The target is a bacterial endonuclease/exonuclease/phosphatase family protein.

Target sequence: MWKYLQLHQLKMQNIPLIIGGDFNSNSQWDVWDRWWNHSDVIRIFNDLKIKSLYHHISNEKQGQESQATFFLQRNLGKAYHIDYIFASEQFWKIDQASMQVGDQTPWLSLSDHLPLYFDLAPKFEK

Starting binder sequence: MIVHIILPTVGDKPRLRIFLFSNSDSDEPVFFVLPVTEEDKKLKAKVIEINGKKVDKDVDGSQAIIDIN

The two are predicted to dock like this:
Amino acid sequence: MWKYLQLHQLKMQNIPLIIGGDFNSNSQWDVWDRWWNHSDVIRIFNDLKIKSLYHHISNEKQGQESQATFFLQRNLGKAYHIDYIFASEQFWKIDQASMQVGDQTPWLSLSDHLPLYFDLAPKFEK
Amino acid sequence: MIVHIILPTVGDKPRLRIFLFSNSDSDEPVFFVLPVTEEDKKLKAKVIEINGKKVDKDVDGSQAIIDIN
Repeated sequence: MWKYLQLHQLKMQNIPLIIGGDFNSNSQWDVWDRWWNHSDVIRIFNDLKIKSLYHHISNEKQGQESQATFFLQRNLGKAYHIDYIFASEQFWKIDQASMQVGDQTPWLSLSDHLPLYFDLAPKFEK
Repeated sequence: MIVHIILPTVGDKPRLRIFLFSNSDSDEPVFFVLPVTEEDKKLKAKVIEINGKKVDKDVDGSQAIIDIN
């Protein structure tokens, strides 16, 4: 992701963009002697007004997430948050939005990751 | 796996559901853009890139994007 941002960040301005997936990173693993860290990606996204929907809606900090998205070898004791949906300003400004991580049952039986759900519609509309 | 999507907006309130599901044993993403209302079925999202590979595919709000190798 960091290399992608070096090439493309100017073109990402003012577009209704969603970037999601397995980033295999979290700010809890930032190290001072690395060329780039997860927090560097977050800083560049913030400059582009792109935010993690999970963190924006839950008001949780990067590296201090209450929910895991991944379990190494499906081991419940090795739980991590490494999957994200990042969205441009047009999406995270919406007041009636929800962001959910899927439940371990059944999703952990299908993958070592849990799914991410983002819903932009008011809950009570058809 | 990382998916880049451009979603259209309808006025100030885009109305779409996104489902994203990764698996360490697969290079094939499971990814959906789902309409919330019948009006949202007219919206088209554009998937522009998956895993650094350019994919220029329009997806309407009723379409799921499953597999791009």

All structures and effects on binding here are a model's predictions, not measurements.

## Step 1

Is I to K at binder position 2 predicted to help or hurt?

Result: It hurts, and the starting design remains the incumbent, the best so far. Binder I2, in the first strand, rests against target M1 and F23. With lysine, no reliable pose emerges, perhaps because a charge suits these nonpolar neighbors poorly.

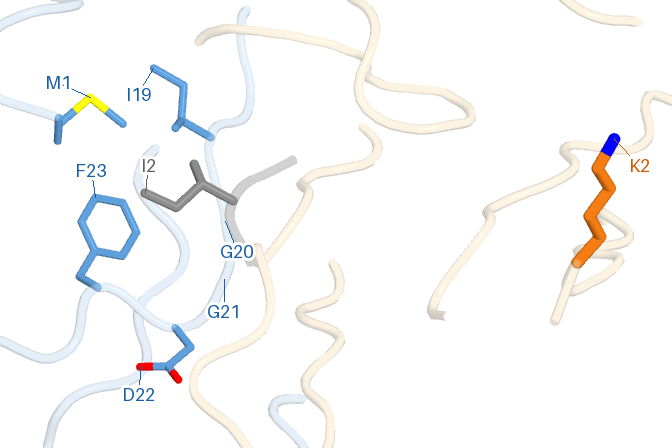
I to K at position 2 on the earlier pose, with the old side chain gray, the new one orange and target residues, including M1 and F23, blue. These views use one predicted model apiece and draw its polar contacts as dashes; only those that persist from model to model count as bonds in the text.

## Step 2

With H to R at position 4 and S to D at position 24, is the binder expected to keep, gain or lose binding?

Result: It likely loses binding. Binder H4 hydrogen-bonds to target Y4 and touches I19, while the binder's loop residue S24 hydrogen-bonds to target D112 and H113. The variant cannot be placed confidently. Arginine may be too long, or aspartate may repel D112, but neither edit is isolated.

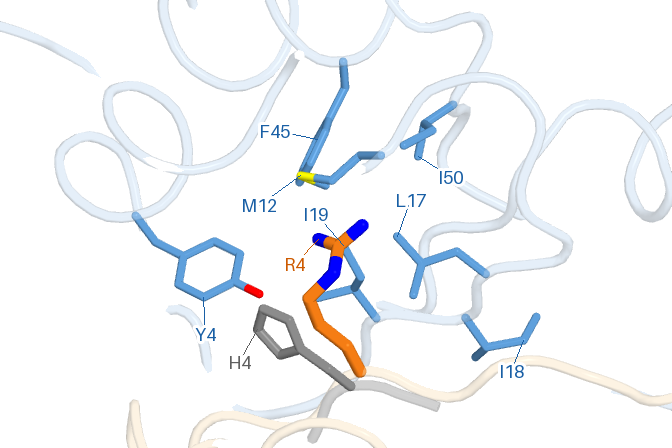
H to R at position 4 on the earlier pose, near target Y4 and I19.

## Step 3

Where do I to V at position 5 and L to I at position 16 leave predicted binding?

Result: Behind the incumbent. These binder strand residues make backbone hydrogen bonds, I5 with target I18 and L16 with target L120. Both new residues could keep such bonds, so the contacts do not explain why the pose becomes uncertain.

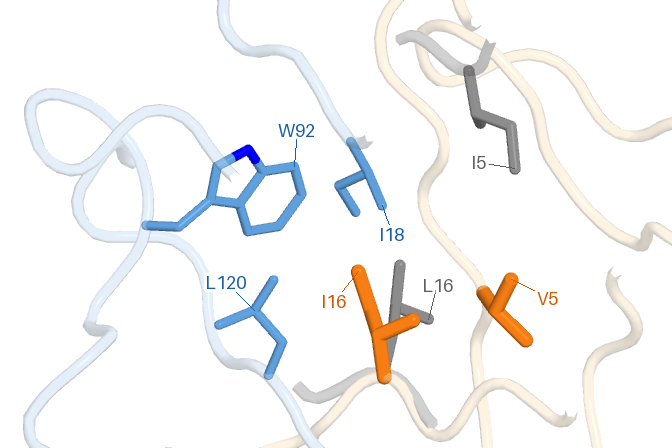
I to V at position 5 and L to I at position 16, with target I18, W92 and L120.

## Step 4

Should D to N at position 12 count as a predicted gain of binding?

Result: No, it is about neutral and is not kept. This binder loop position makes no lasting target contact, charged or not. New packing elsewhere, of binder L16 on target L120 and binder R17 on target Y117, brings no clear benefit.

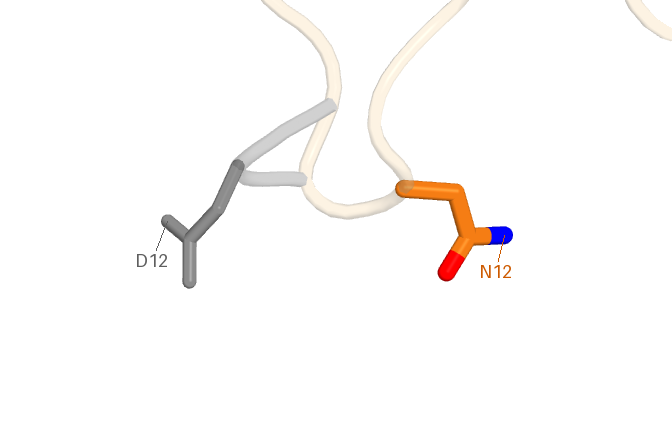
D to N at position 12, with the old binder laid onto the new pose and no target residue close enough to draw.

## Step 5

Is predicted binding increased, decreased or unchanged by I to Q at position 6 with F to Y at position 19?

Result: Decreased. Binder I6 lies against target I15 and P16, and binder F19, in the second strand, against target W107, P115 and Y117. The variant has no dependable pose. Both edits bring polar groups to largely nonpolar contacts, and either could be responsible.

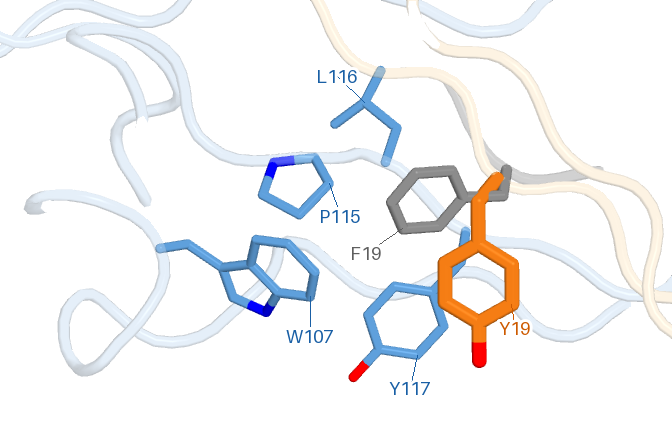
F to Y at position 19, beside target W107, P115 and Y117.

## Step 6

Should I to W at position 18 help or hurt, according to the model?

Result: It hurts. Binder I18, in the second strand, nestles against target I18 and F118 and pairs with the backbone of F118. Tryptophan leaves the pose unresolved. It is also hydrophobic, so its bulk is the likelier problem.

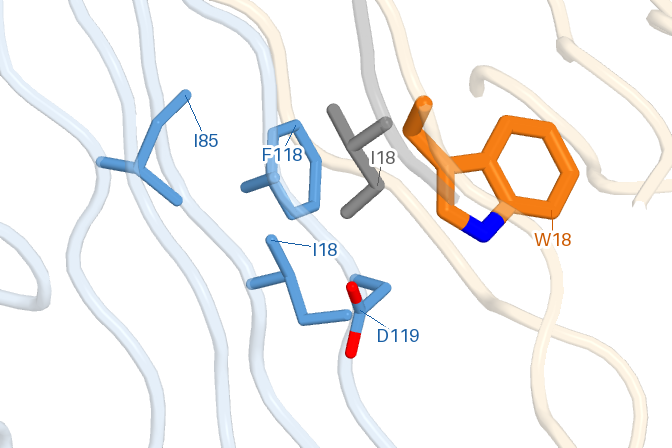
I to W at position 18, near target I18, I85 and F118.

## Step 7

Is L to N at position 20 expected to keep, gain or lose binding?

Result: It likely loses binding. Binder L20 covers target G20, G21 and I85 while its backbone bonds to target L116. No convincing complex forms with asparagine. Glycines have no side chains, so they probably leave a hollow that leucine fills better than a polar amide.

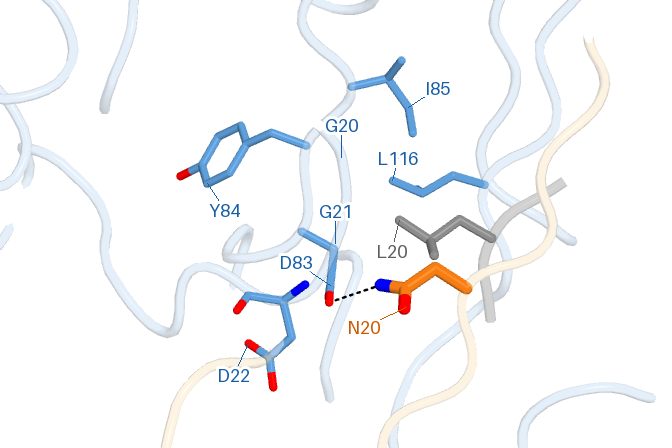
L to N at position 20, near target G20, G21 and I85.

## Step 8

How does P to L at position 14 compare with the incumbent in predicted binding?

Result: It falls behind. Binder P14 sits in a loop against target F91, I94 and L120. Leucine should suit that greasy patch, yet the placement becomes unreliable. The loop may depend on proline's rigidity or compact shape.

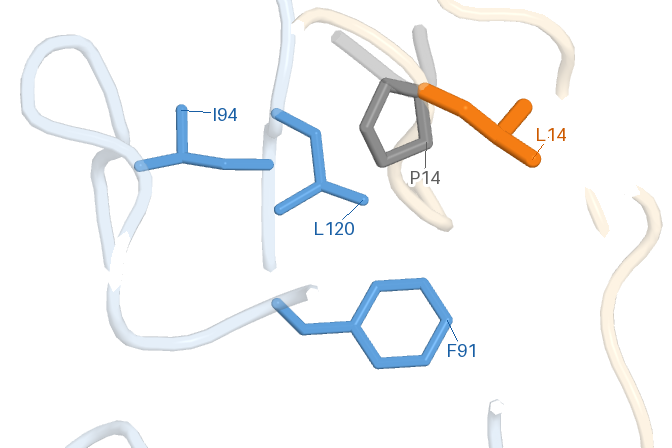
P to L at position 14 on the earlier pose, near target F91, I94 and L120.

## Step 9

Does I to N at position 2 qualify as a predicted gain of binding?

Result: No, it loses binding. Like lysine, asparagine gives no trustworthy pose in place of the isoleucine touching target M1 and F23. Since asparagine is uncharged, the shared problem is probably the loss of a hydrophobic, strand-favoring residue.

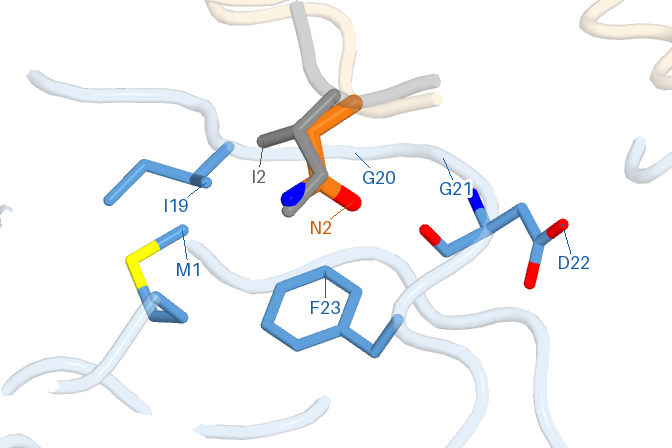
I to N at position 2, near target M1 and F23.

## Step 10

Does S to Y at position 22 increase, decrease or leave unchanged the computed binding?

Result: It decreases it. Binder S22, in the loop after the second strand, hydrogen-bonds to target D83, bonds through its backbone to S111 and touches H113. With tyrosine the pose is in doubt. The large ring probably cannot put its hydroxyl where serine's fits.

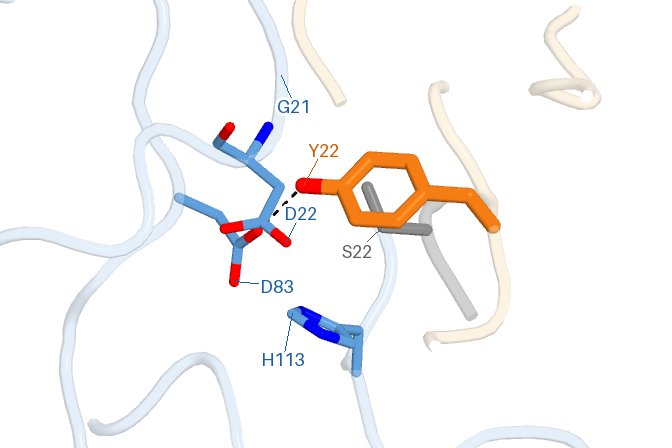
S to Y at position 22, near target D83 and H113.

## Step 11

Will V to N at position 30 help or hurt predicted binding?

Result: It helps greatly, and the variant becomes the incumbent. Binder V30, in the third strand, has no steady target contact, whereas N30 makes a backbone hydrogen bond with target D22.

The pose shifts too. Binder M1 gives up its own bond to D22 and settles on target G21, and binder I2 leaves target M1 and F23. Binder R15 gains a salt bridge to target D119, and binder L16 meets target I18. The third strand appears to take over the first strand's pairing with the target. That rearrangement may explain the gain, though a backbone bond does not show why asparagine favors it.

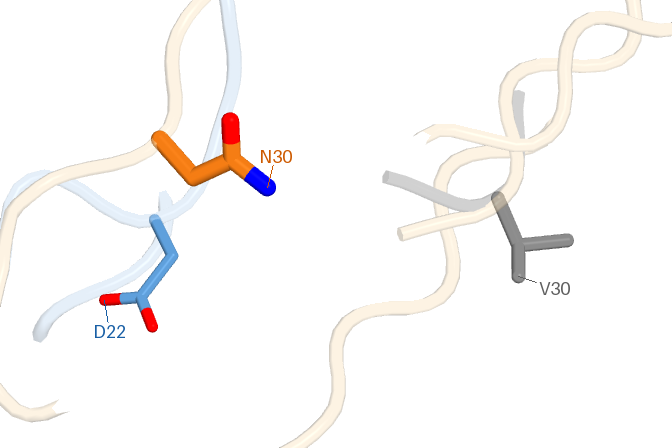
V to N at position 30 beside target D22, with the old binder laid onto the new pose.

## Step 12

Is binding expected to be kept, gained or lost with F to I at position 32?

Result: It is likely kept, and the incumbent stays. Binder F32, in the third strand, lies over target I18, I19 and G20. Isoleucine loses that packing but retains the backbone bond to G20, suggesting that strand pairing matters more here than the ring.

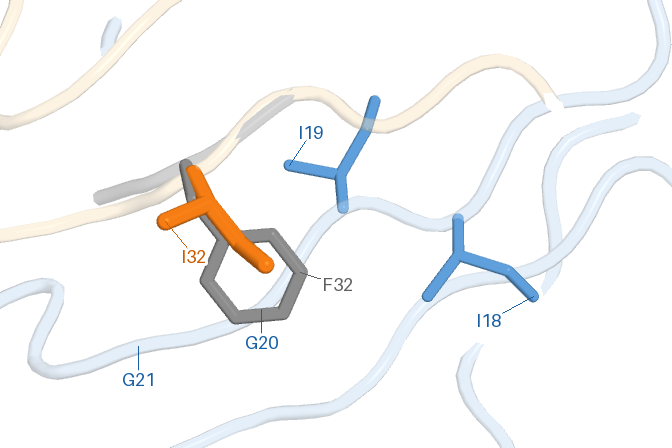
F to I at position 32, near target I18, I19 and G20.

## Step 13

Where does P to K at position 35 stand in predicted binding?

Result: Ahead of the incumbent, which it replaces. Binder P35 touches target L17, while K35 leans on target I15 and forms no salt bridge. Proline lacks a backbone NH and distorts strands, so removing it may relax the third strand.

Elsewhere, binder R15 gains a hydrogen bond to the backbone of target Q96, and binder I18 reaches target I85. Binder L16 trades packing on target W92 and L120 for F91, and binder F31 leaves target F23.

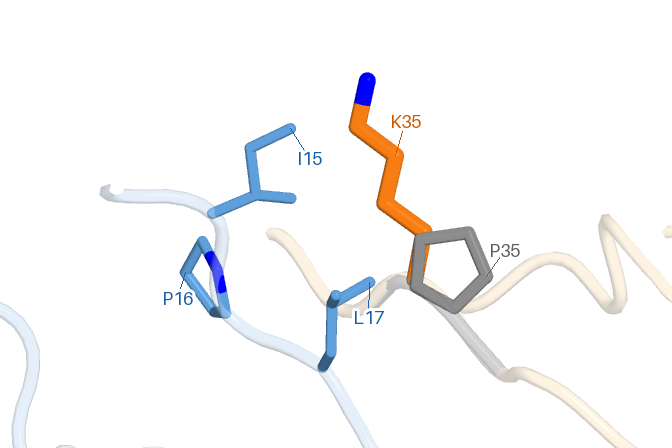
P to K at position 35, near target I15, P16 and L17.

## Step 14

Taken together, are S to D at position 62 and Q to G at position 63 a predicted gain of binding?

Result: Yes, and both are carried forward. Neither loop position holds a target contact before or after. Binder R17 gains packing on target Y117, and binder S24 loses its backbone bond to target D112. Aspartate and glycine often suit turns, but the contacts neither explain the gain nor single out an edit.

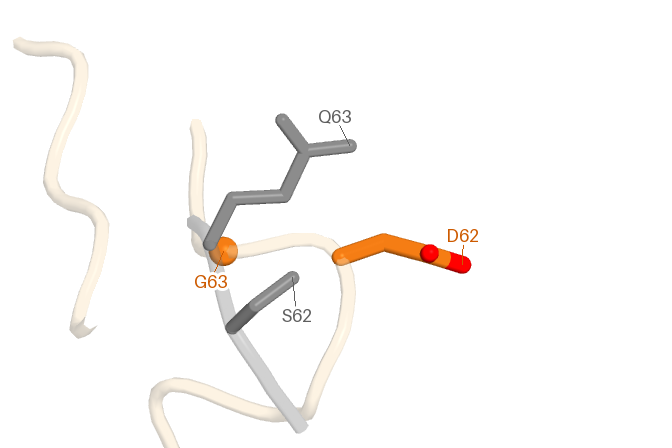
S to D at position 62 and Q to G at position 63, with the old binder laid onto the new pose and no target residue close enough to draw.

## Step 15

Is modelled binding increased, decreased or unchanged by R to Y at position 15 with T to S at position 37?

Result: Decreased. The binder's loop residue R15 forms a salt bridge with target D119, hydrogen-bonds to the target backbone at Q96 and lies along D119, L120 and A121. Tyrosine keeps only the A121 contact. Binder position 37 just grazes target F124 either way, so losing arginine is the likelier cause, though this pair cannot prove it.

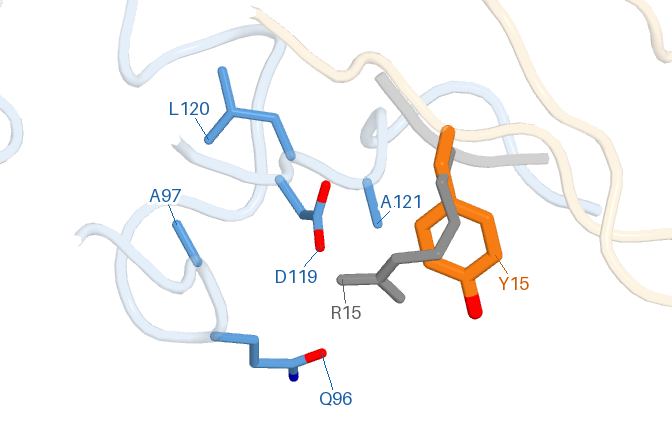
R to Y at position 15, near target Q96, D119 and A121.

## Step 16

Is F to L at position 19 predicted to help or hurt?

Result: Neither, and it is not adopted. Binder F19 rests on target W107 and P115, while leucine only brushes P115, L116 and Y117. Binder L20 also loses its packing on target L116. In this pose, the aromatic ring appears dispensable.

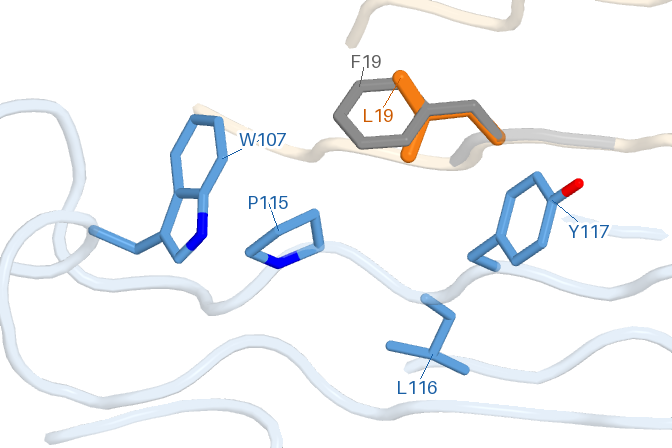
F to L at position 19, beside target W107, P115 and Y117.

## Step 17

Should we expect F to I at position 31 with L to R at position 34 to keep, gain or lose binding?

Result: It likely loses a great deal. In the third strand, binder F31 contacts target M1 and Y4, and binder L34 both packs against target I18 and pairs with its backbone. The model can no longer settle on a pose. Lost aromatic contact or a charge against I18 could be responsible, and the two are not separated.

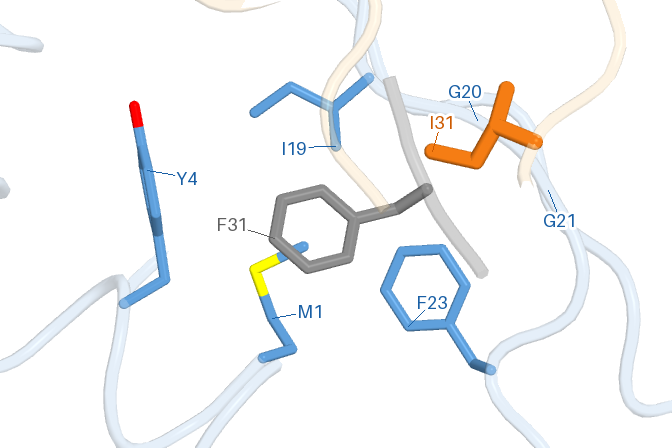
F to I at position 31, near target M1, Y4 and F23.

## Step 18

Where does R to Y at position 15, on its own, stand in predicted binding?

Result: Behind the incumbent, which stays. Tyrosine again touches only target A121, giving up the D119 salt bridge and the Q96 hydrogen bond. This edit is thus enough to lower predicted binding without the one at position 37, probably because tyrosine lacks arginine's charge and flexible reach.

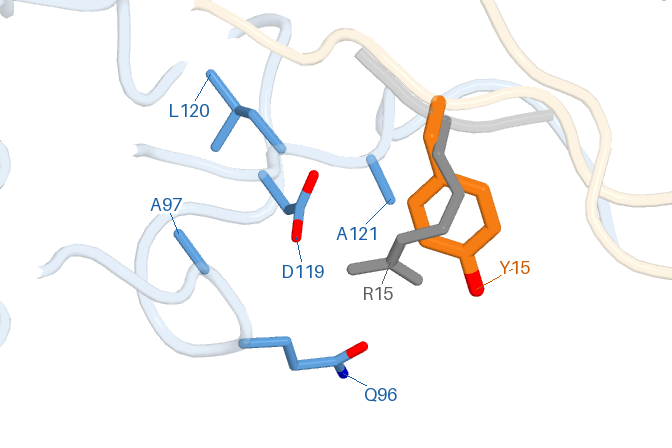
R to Y at position 15 alone, near target Q96, D119 and A121.

## What the predictions favor

The best design comes from step 14 and carries V to N at position 30, P to K at position 35, S to D at position 62 and Q to G at position 63. Its modelled interface is confident, and its predicted binding is far better than that of the start.

Final binder sequence: MIVHIILPTVGDKPRLRIFLFSNSDSDEPNFFVLKVTEEDKKLKAKVIEINGKKVDKDVDGDGAIIDIN

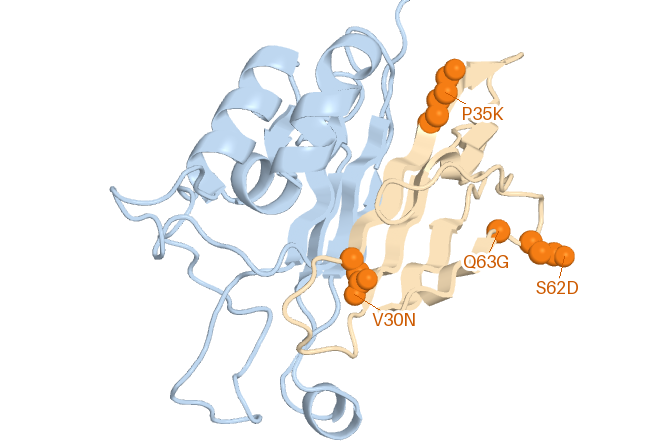
The final complex, with the target pale blue, the binder pale orange and side chains that differ from the start as orange spheres.

The predictions favor a binder that pairs backbones with two stretches of the target. Binder L16, I18 and L20 bond to target L120, F118 and L116, while binder N30, F32, L34 and V36 bond to target D22, G20, I18 and P16. Asparagine is preferred to valine at binder position 30, and lysine to proline at 35.

Hydrophobic side chains carry the center, with medium-sized ones at binder positions 18 and 20 against target I18, G21 and I85. Binder F21, never edited, covers target W107 and P115. Positions 19 and 32 each tolerate a smaller nonpolar residue. Polar contacts flank this center: binder R15 and R17 pair with target D119, and the small binder S22 hydrogen-bonds to target D22.

The predictions argue against replacing binder R15 with tyrosine, or changing F31 and L34 together to isoleucine and arginine. Tested only in the starting pose, bulky aromatics at 18 or 22, polar residues at 2 or 20 and leucine at 14 are also disfavored.